The target was the virulence factor domain-containing protein from Deinococcus.

Target sequence: MSRNVLIRFVRPPPVKISVSKAVTRTRQWDGEKMAAFLQEGLEIWAADKYPEFEMRVATSRQAEIRFENWKPEKKDAEELRAEIGEQIGLVMEGIEPEDYLSE

Starting minibinder sequence: SLSKEERYRELRKEYERRLRESSGENEEVVKLLWAFLNEVSSDVDPKSELFRRLQKLKIKFLGDVREIIAKGKIPREVVLSKIDEFLDVLVQ

Modelled complex:
């Protein structure tokens, strides 16, 4: 049984665009596309150091990192959360907004 | 014993051979790319600035590779070019 790492992230706020002086539009982030990219980036990072991890990423109303099929000690869990959090930030920096925003 | 540069040169040769011998399918070629990048960077201190730079480059390559694959088959020379770009950063 693999060690599942469930990662939930909150979509960024919609981006507002002025169409005219009196008219604005909003562009929504494609959460599923973002989740897929984030999952792939985390899998690349984990492949060497944590080959037993199965990364699963989804959008949610609240950010969360959950461990399934094992329960790390509290200290180890805190370290893993910090390490994964850093990697999430690095992967998210690689997202080009125009590729993930709707029209 | 091999110097650091000799080790990278030997690994680069080995992975070029594996790429040449591969099926050429995107899945196989991309797995070879990630295997190389992870192997050459495996002993870099994860707390170092070098590690952060290398991880950012892997993520840039992920984006590039996804765009290329969306249009068709990724050429082996593109994979080798990314390997060489990564090695340039690694030896700084």
């Amino acid at each position: 049984m693999s060690r599942n790492v469930l990662i939930r992230f909150v979509r960024p706020p919609p981006v507002k665009i002025s169409v005219s002086k009196a008219v604005t539009r909003t562009r929504q982030w494609d959460g599923e596309k973002m989740a897929a990219f984030l999952q792939e980036g985390l899998e690349i990072w984990a492949a060497d150091k944590y080959p037993e991890f199965e990364m699963r990423v989804a959008t949610s109303r609240q950010a969360e990192i959950r461990f399934e099929n094992w329960k790390p000690e509290k200290k180890d869990a805190e370290e893993l959360r910090a390490e994964i959090g850093e990697q999430i930030g690095l992967v998210m920096e690689g997202i080009e907004p125009e590729d993930y925003l709707s029209e | 014993s091999l110097s650091k540069e000799e080790r990278y040169r030997e690994l680069r040769k080995e992975y070029e051979r594996r790429l040449r011998e591969s099926s050429g399918e995107n899945e196989e070629v991309v797995k070879l790319l990630w295997a190389f990048l992870n192997e050459v960077s495996s002993d870099v201190d994860p707390k170092s600035e070098l590690f952060r730079r290398l991880q950012k480059l892997k993520i840039k390559f992920l984006g590039d590779v996804r765009e290329i694959i969306a249009k068709g088959k990724i050429p082996r020379e593109v994979v080798l070019s990314k390997i060489d770009e990564f090695l340039d950063v690694l030896v700084q």

All structures and changes in rank described here were computational estimates rather than measurements.

The first round combined the binder mutations K56F and L62I, and the variant ranked far lower than the starting design. Both positions lay on helix 3, where K56 had formed a salt bridge with target E93 and L62 had rested against target F37, E40 and I44. Phenylalanine removed the charge, while isoleucine moved a branch closer to the helix backbone. The variant could not be placed reliably on the target, and either mutation may have been responsible.

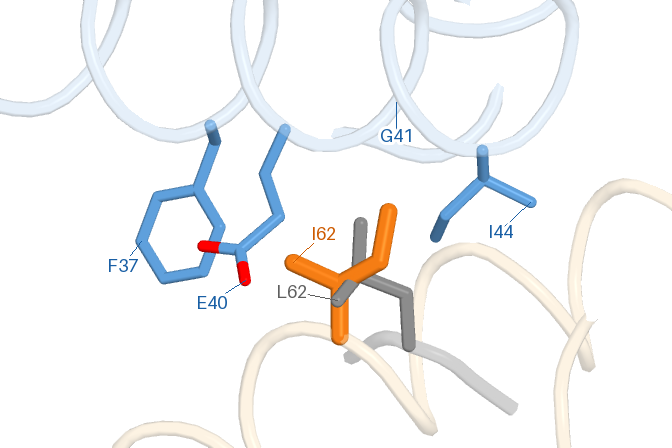
Binder mutation L62I is shown with the old side chain in gray, the new one in orange, and target F37, E40, G41 and I44 in blue. These views use one predicted model apiece and draw its polar contacts as dashes; the text goes by what most predictions agree on, which may be fewer bonds.

In round 2, W34M with I59Q was disfavored by the calculation. Binder W34, on helix 2, had lain against target I44, and I59, on helix 3, had met target F37 and V91. The new contacts were uncertain, but glutamine plausibly suited that nonpolar patch poorly, since its amide needs hydrogen-bond partners when buried. Methionine also gave up a broad aromatic face.

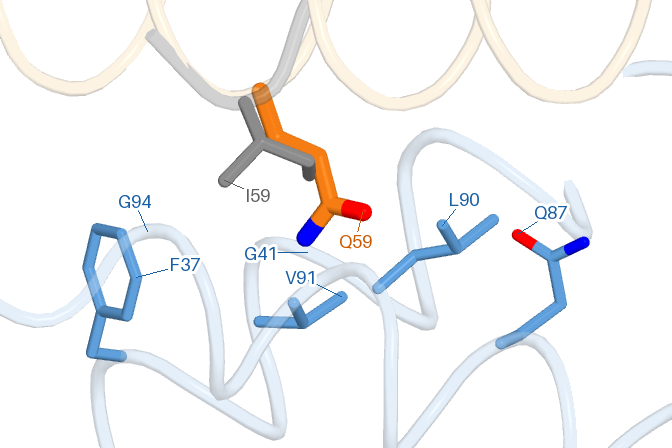
I59Q is overlaid on the incumbent's pose near target F37, G41, L90 and V91.

Round 3 introduced R52N and L62R, which together ranked far lower. On binder helix 3, R52 had packed against target L90, a contact that the shorter asparagine might not reach. Arginine at position 62 put a long, charged side chain where leucine had met target F37 and I44. Although target E40 was a conceivable partner for it, no dependable model of the complex emerged to support such a pairing.

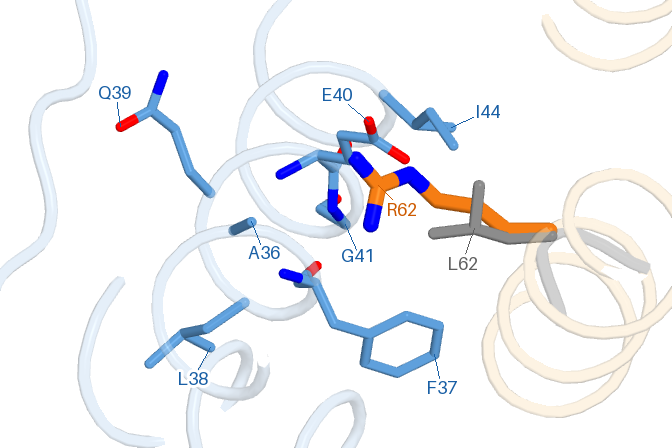
L62R is superimposed on the incumbent's pose beside target F37, E40 and I44.

The pairing of W34Y and L62N in round 4 ranked lower than the incumbent. Both original binder residues had touched target I44, approaching it from different helices. Tyrosine retained an aromatic ring, whereas asparagine replaced a hydrocarbon side chain with a polar one of similar size. Poorer nonpolar cover around target I44 was a reasonable inference, though the variant's position remained unresolved.

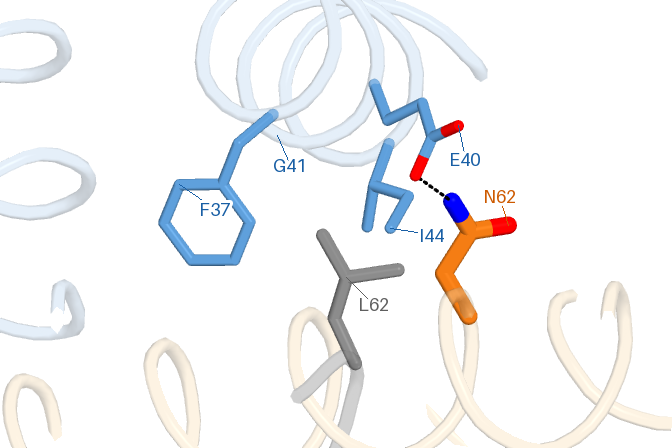
L62N appears with target F37, E40, G41 and I44.

Round 5 tested W34K with F51L, and the calculation disfavored the pair. Lysine exchanged the binder's ring against target I44 for a flexible, charged chain. Binder F51, on helix 3, had only grazed target Q87, so any effect of leucine there might have arisen within the binder's own fold. Without a trustworthy model of the complex, neither explanation could be checked.

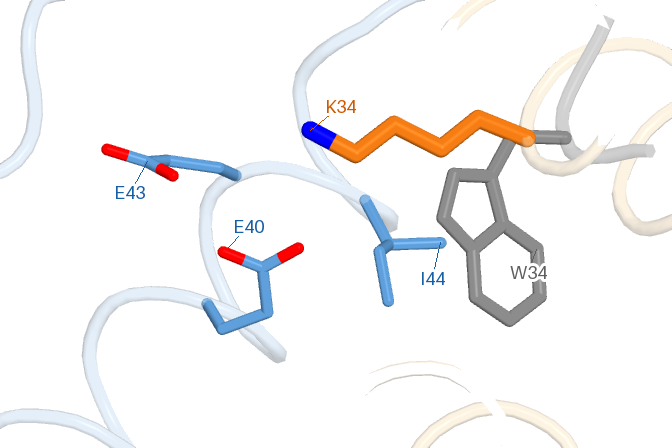
W34K is drawn beside target E40, E43 and I44.

The adjacent mutations F51V and R52A ranked lower in round 6. Both shortened side chains on binder helix 3, one of which had brushed target Q87 while the other leaned on target L90. Arginine can pack through the hydrocarbon part of its side chain, most of which alanine lacks. That loss was a possible cause, as was valine's weak preference for helices, but the variant's contacts could not be established.

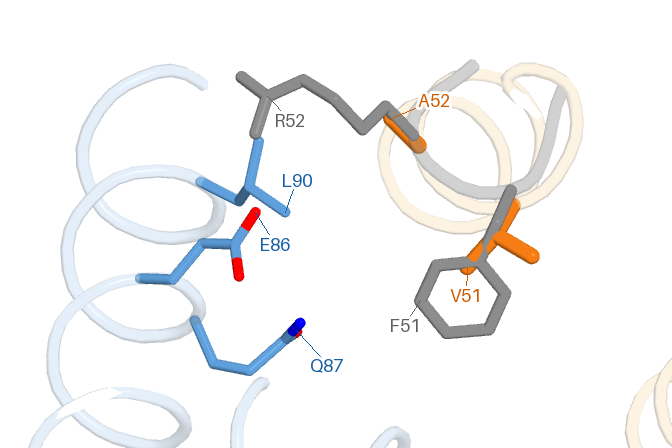
R52A and F51V are shown with target E86, Q87 and L90.

In round 7, R52W alone ranked far below the incumbent. The decline could therefore be assigned to binder position 52, where arginine had lain along target L90. Tryptophan might seem a natural partner for leucine, yet no reliable arrangement of the complex was found. Its rigid, bulky ring may have fitted less well than a flexible chain, or the positive charge may have mattered.

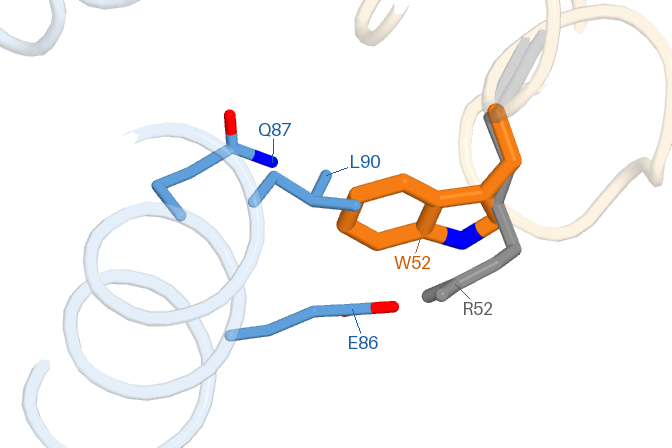
R52W is laid onto the incumbent's pose near target E86, Q87 and L90.

Round 8 made K56M and L62M, and the variant was disfavored. Methionine roughly preserved the reach of binder K56 but could not reproduce its salt bridge with target E93. At position 62 it kept nonpolar character where leucine had met target F37, E40 and I44, though with a different shape. The placement was uncertain, and the result suggested only that similar size was not enough at one or both sites.

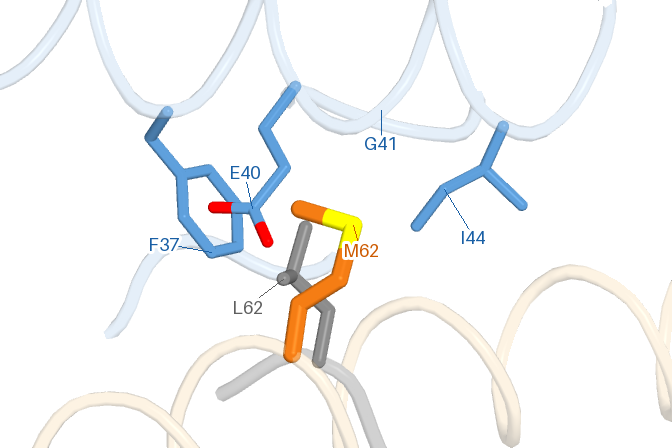
L62M is shown among target F37, E40, G41 and I44.

The single mutation I59L ranked lower in round 9. Binder I59 had sat against target F37 and V91, and leucine offered the same atoms with the branch moved one carbon outward. Even this small change left the complex without a well-defined geometry. Because hydrophobicity was nearly unchanged, the site appeared to be sensitive to the shape of the side chain.

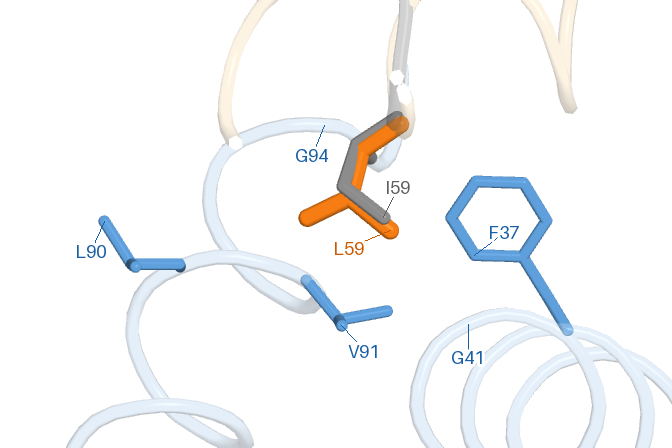
I59L is overlaid on the incumbent's pose with target F37, G41, V91 and G94.

Round 10 paired W34Y with S42H and produced a lower-ranking variant. Binder S42 lay in a loop and had made only passing contact with target D48, while W34 had covered target I44. Tyrosine added a hydroxyl near that nonpolar contact, and histidine added bulk to the loop. Either might have been unfavorable, but neither side chain could be located with confidence relative to the target.

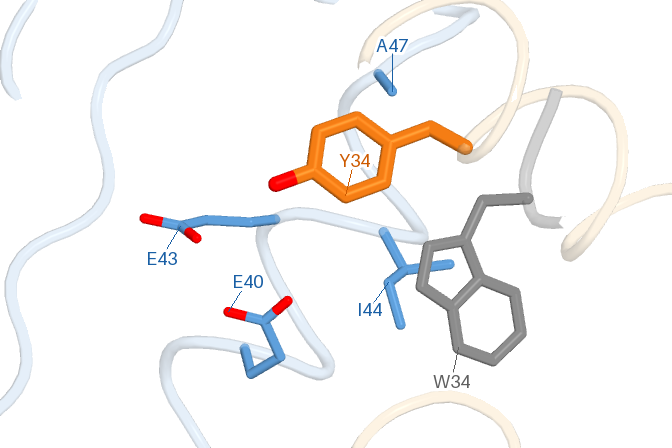
W34Y appears alongside target E40, E43, I44 and A47.

With K56L and L62Y, the variant of round 11 was strongly disfavored by the calculation. Leucine removed the binder's charge opposite target E93, and tyrosine may have crowded the space that L62 had filled among target F37, E40 and I44. No credible docking was obtained. As in rounds 1 and 8, binder positions 56 and 62 had changed together, so their effects remained entangled.

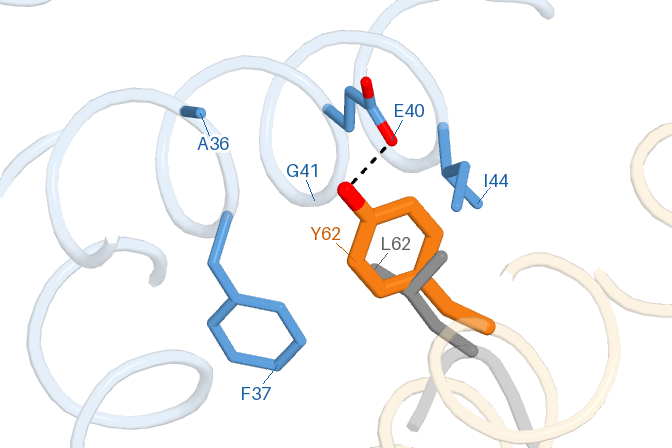
L62Y is drawn with target A36, F37, E40, G41 and I44.

In round 12, N38H and Q55K ranked far lower, leaving the starting design as the incumbent. Binder N38, on helix 2, had skimmed target I44, A47 and D48, and Q55, on helix 3, had hydrogen-bonded to target Q87. Glutamine can both donate and accept hydrogen bonds, whereas lysine can only donate. That difference or the larger histidine may have mattered, although the modelled complex was too uncertain to tell.

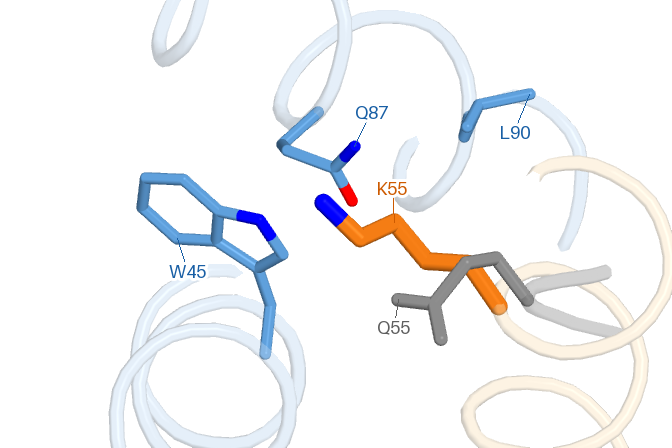
Q55K is superimposed on the incumbent's pose near target W45, Q87 and L90.

Round 13 introduced V30K alone, and the variant ranked far higher. Valine at this position on binder helix 2 had made no consistent contact with the target, but lysine reached target E40 and formed a salt bridge. Binder N38 also gained a hydrogen bond to the backbone of target I44. Since target E40 already paired with binder R66 on helix 3, the acid was now engaged from both helices, which may have steadied helix 2 against the target. V30K was carried forward in the new incumbent.

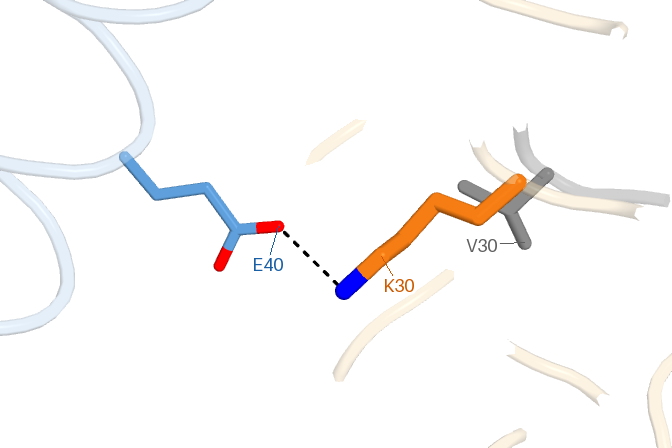
V30K is shown with target E40.

I59S and R66K, added in round 14, ranked far below that incumbent. Serine removed most of the nonpolar bulk that binder I59 had set against target F37 and V91. Lysine kept the charge of binder R66 but lacked the flat guanidinium group of a residue that had both rested on target F37 and paired with target E40. The variant found no settled position, and poorer packing around target F37 was a plausible consequence of either mutation.

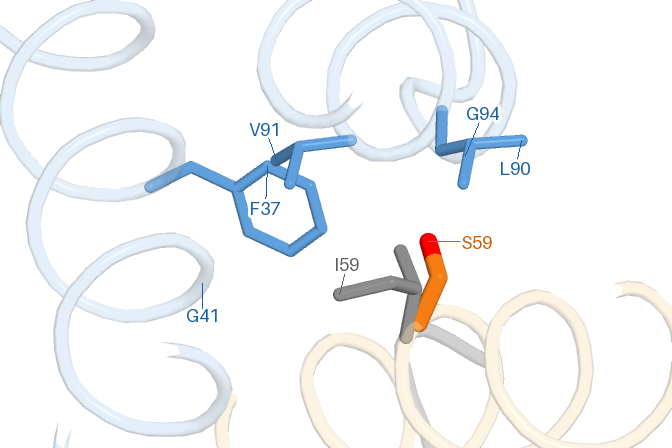
I59S is laid onto the incumbent's pose beside target F37, G41, L90 and V91.

Round 15 combined G63L and R66W, which the calculation strongly disfavored. On binder helix 3, L63 packed against target F37, which glycine had scarcely reached. Binder W66 spread over target K33, A36 and F37 and made a hydrogen bond to target E40 in place of the salt bridge. The binder also shifted on the target. The larger side chains may have displaced it, and the added packing apparently failed to offset that movement or the lost charge pair.

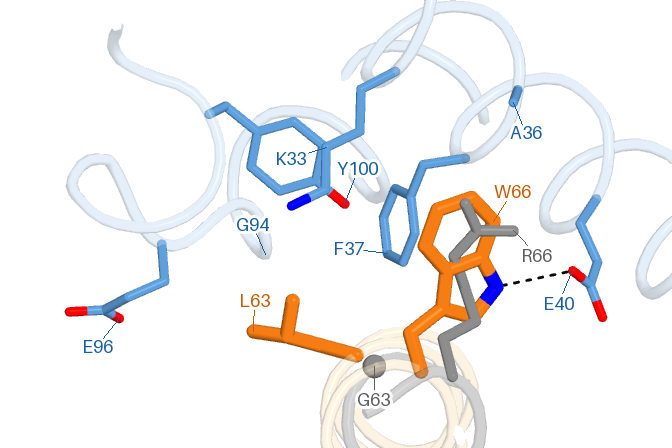
R66W and G63L appear with target K33, A36, F37, E40 and G94.

For L37M with R66Y, in round 16, the rank fell far below the incumbent's. Binder L37, on helix 2, had no persistent target contact, so methionine may have acted indirectly, if at all. Tyrosine could in principle lie against target F37 as binder R66 had, but could not form its salt bridge with target E40. The new contacts were undetermined, though the result was consistent with a preference for arginine at position 66.

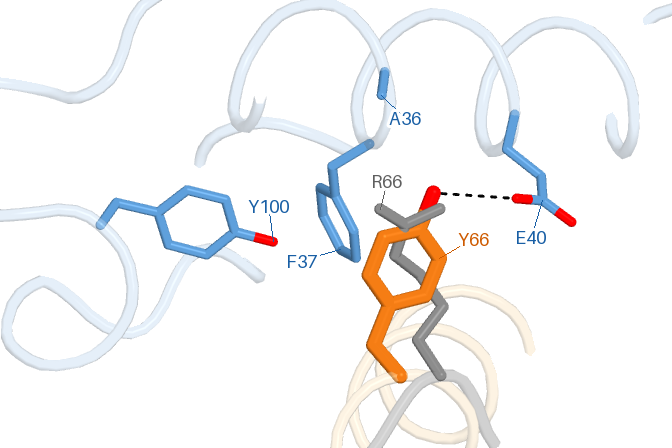
R66Y is drawn beside target A36, F37, E40 and Y100.

Round 17 paired W34F with G63N, and the calculation favored the variant. Binder F34 preserved the contact with target I44 using a smaller, wholly nonpolar ring. Binder N63 packed against target F37, where glycine had made only slight contact, and hydrogen-bonded to the backbone of target G94. A compact amide seemed compatible with this spot beside an accessible backbone, but the gain could not be apportioned between the mutations. Both joined V30K in the incumbent.

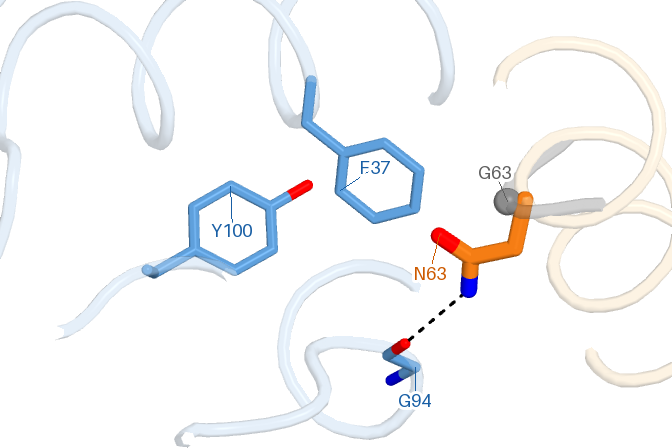
G63N is shown near target F37, G94 and Y100.

In round 18, K30N and L62M ranked far lower. Binder N30 lost the salt bridge with target E40 and made no lasting contact in its place. Binder M62 still lay against target F37, E40 and I44 and additionally reached target G41. Taken with round 13, this pointed to the missing lysine as the likelier cause, although methionine at position 62 had also been part of a disfavored pair in round 8 and could have contributed.

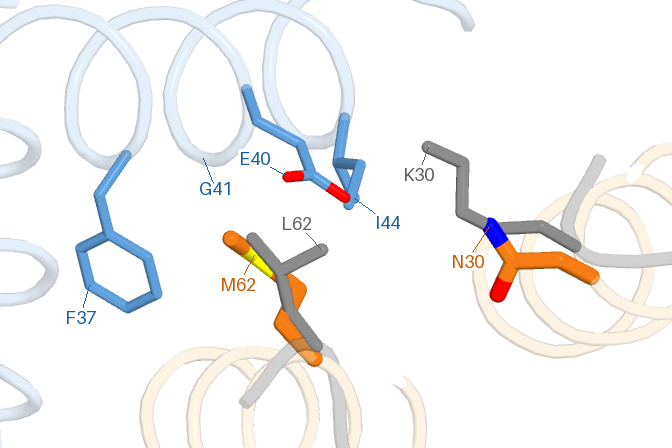
L62M and K30N appear with target F37, E40, G41 and I44.

Round 19 combined the reversion N63G with E67R, and the variant ranked higher. Restoring glycine gave up the hydrogen bond to target G94 and most of that position's contact with target F37. Farther along binder helix 3, E67 had placed a negative charge near target D99, and arginine turned this into a salt bridge. Binder I59 also gained contact with target G41. Exchanging repulsion for attraction was the most natural explanation, although E67R was not tested alone. Both mutations were retained.

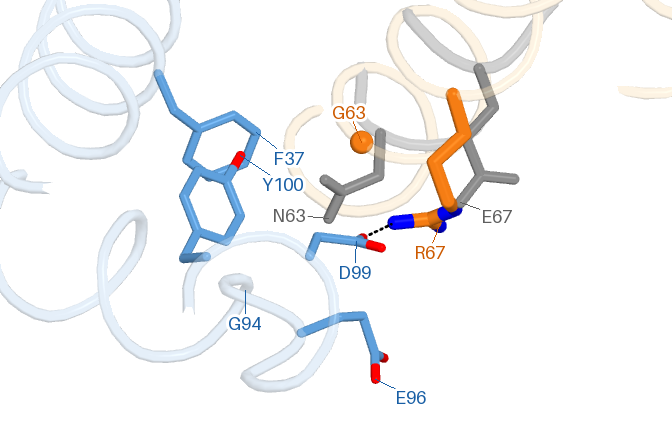
N63G and E67R are drawn with target F37, G94, E96, D99 and Y100.

The best design overall was that of round 19, which differed from the start by V30K, W34F and E67R. It ranked far higher than the starting design, and its interface was predicted with confidence.

Final minibinder sequence: SLSKEERYRELRKEYERRLRESSGENEEVKKLLFAFLNEVSSDVDPKSELFRRLQKLKIKFLGDVRRIIAKGKIPREVVLSKIDEFLDVLVQ

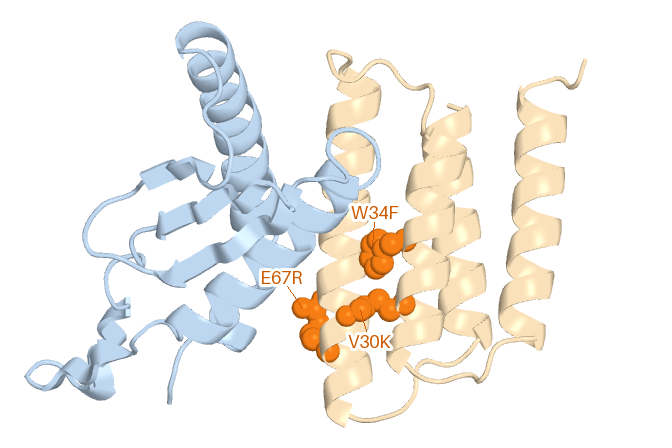
The whole final complex is shown with the target in pale blue, the binder in pale orange, and the side chains that differ from the start as orange spheres.

Against this target, the predictions favored a closely fitted nonpolar center bordered by positive charges. At the center, binder I59 met target F37, G41 and V91, binder L62 met target F37, E40 and I44, and binder F34 presented a nonpolar ring to target I44. Isoleucine was preferred even to leucine at position 59, whereas the support for leucine at 62 and phenylalanine at 34 came only from paired mutations. Around this center, long basic side chains matched the target's acids: binder K30 and R66 with target E40, binder K56 with target E93, and binder R67 with target D99. Of these, the benefit of K30 was the most directly demonstrated. Binder R52 and K56 also packed against target L90, while the amide-bearing binder residues N38 and Q55 hydrogen-bonded to the backbone of target I44 and to target Q87, respectively.

The predictions argued against tryptophan at binder position 52 and, less directly, against polar residues at 59 or 62, aromatic replacements at 62 or 66, removal of the charge at 30 or 56, and an acidic residue facing target D99. Added bulk could create contacts while lowering the rank, and the favored designs kept I59 and L62 intact while complementing the negative charges around them.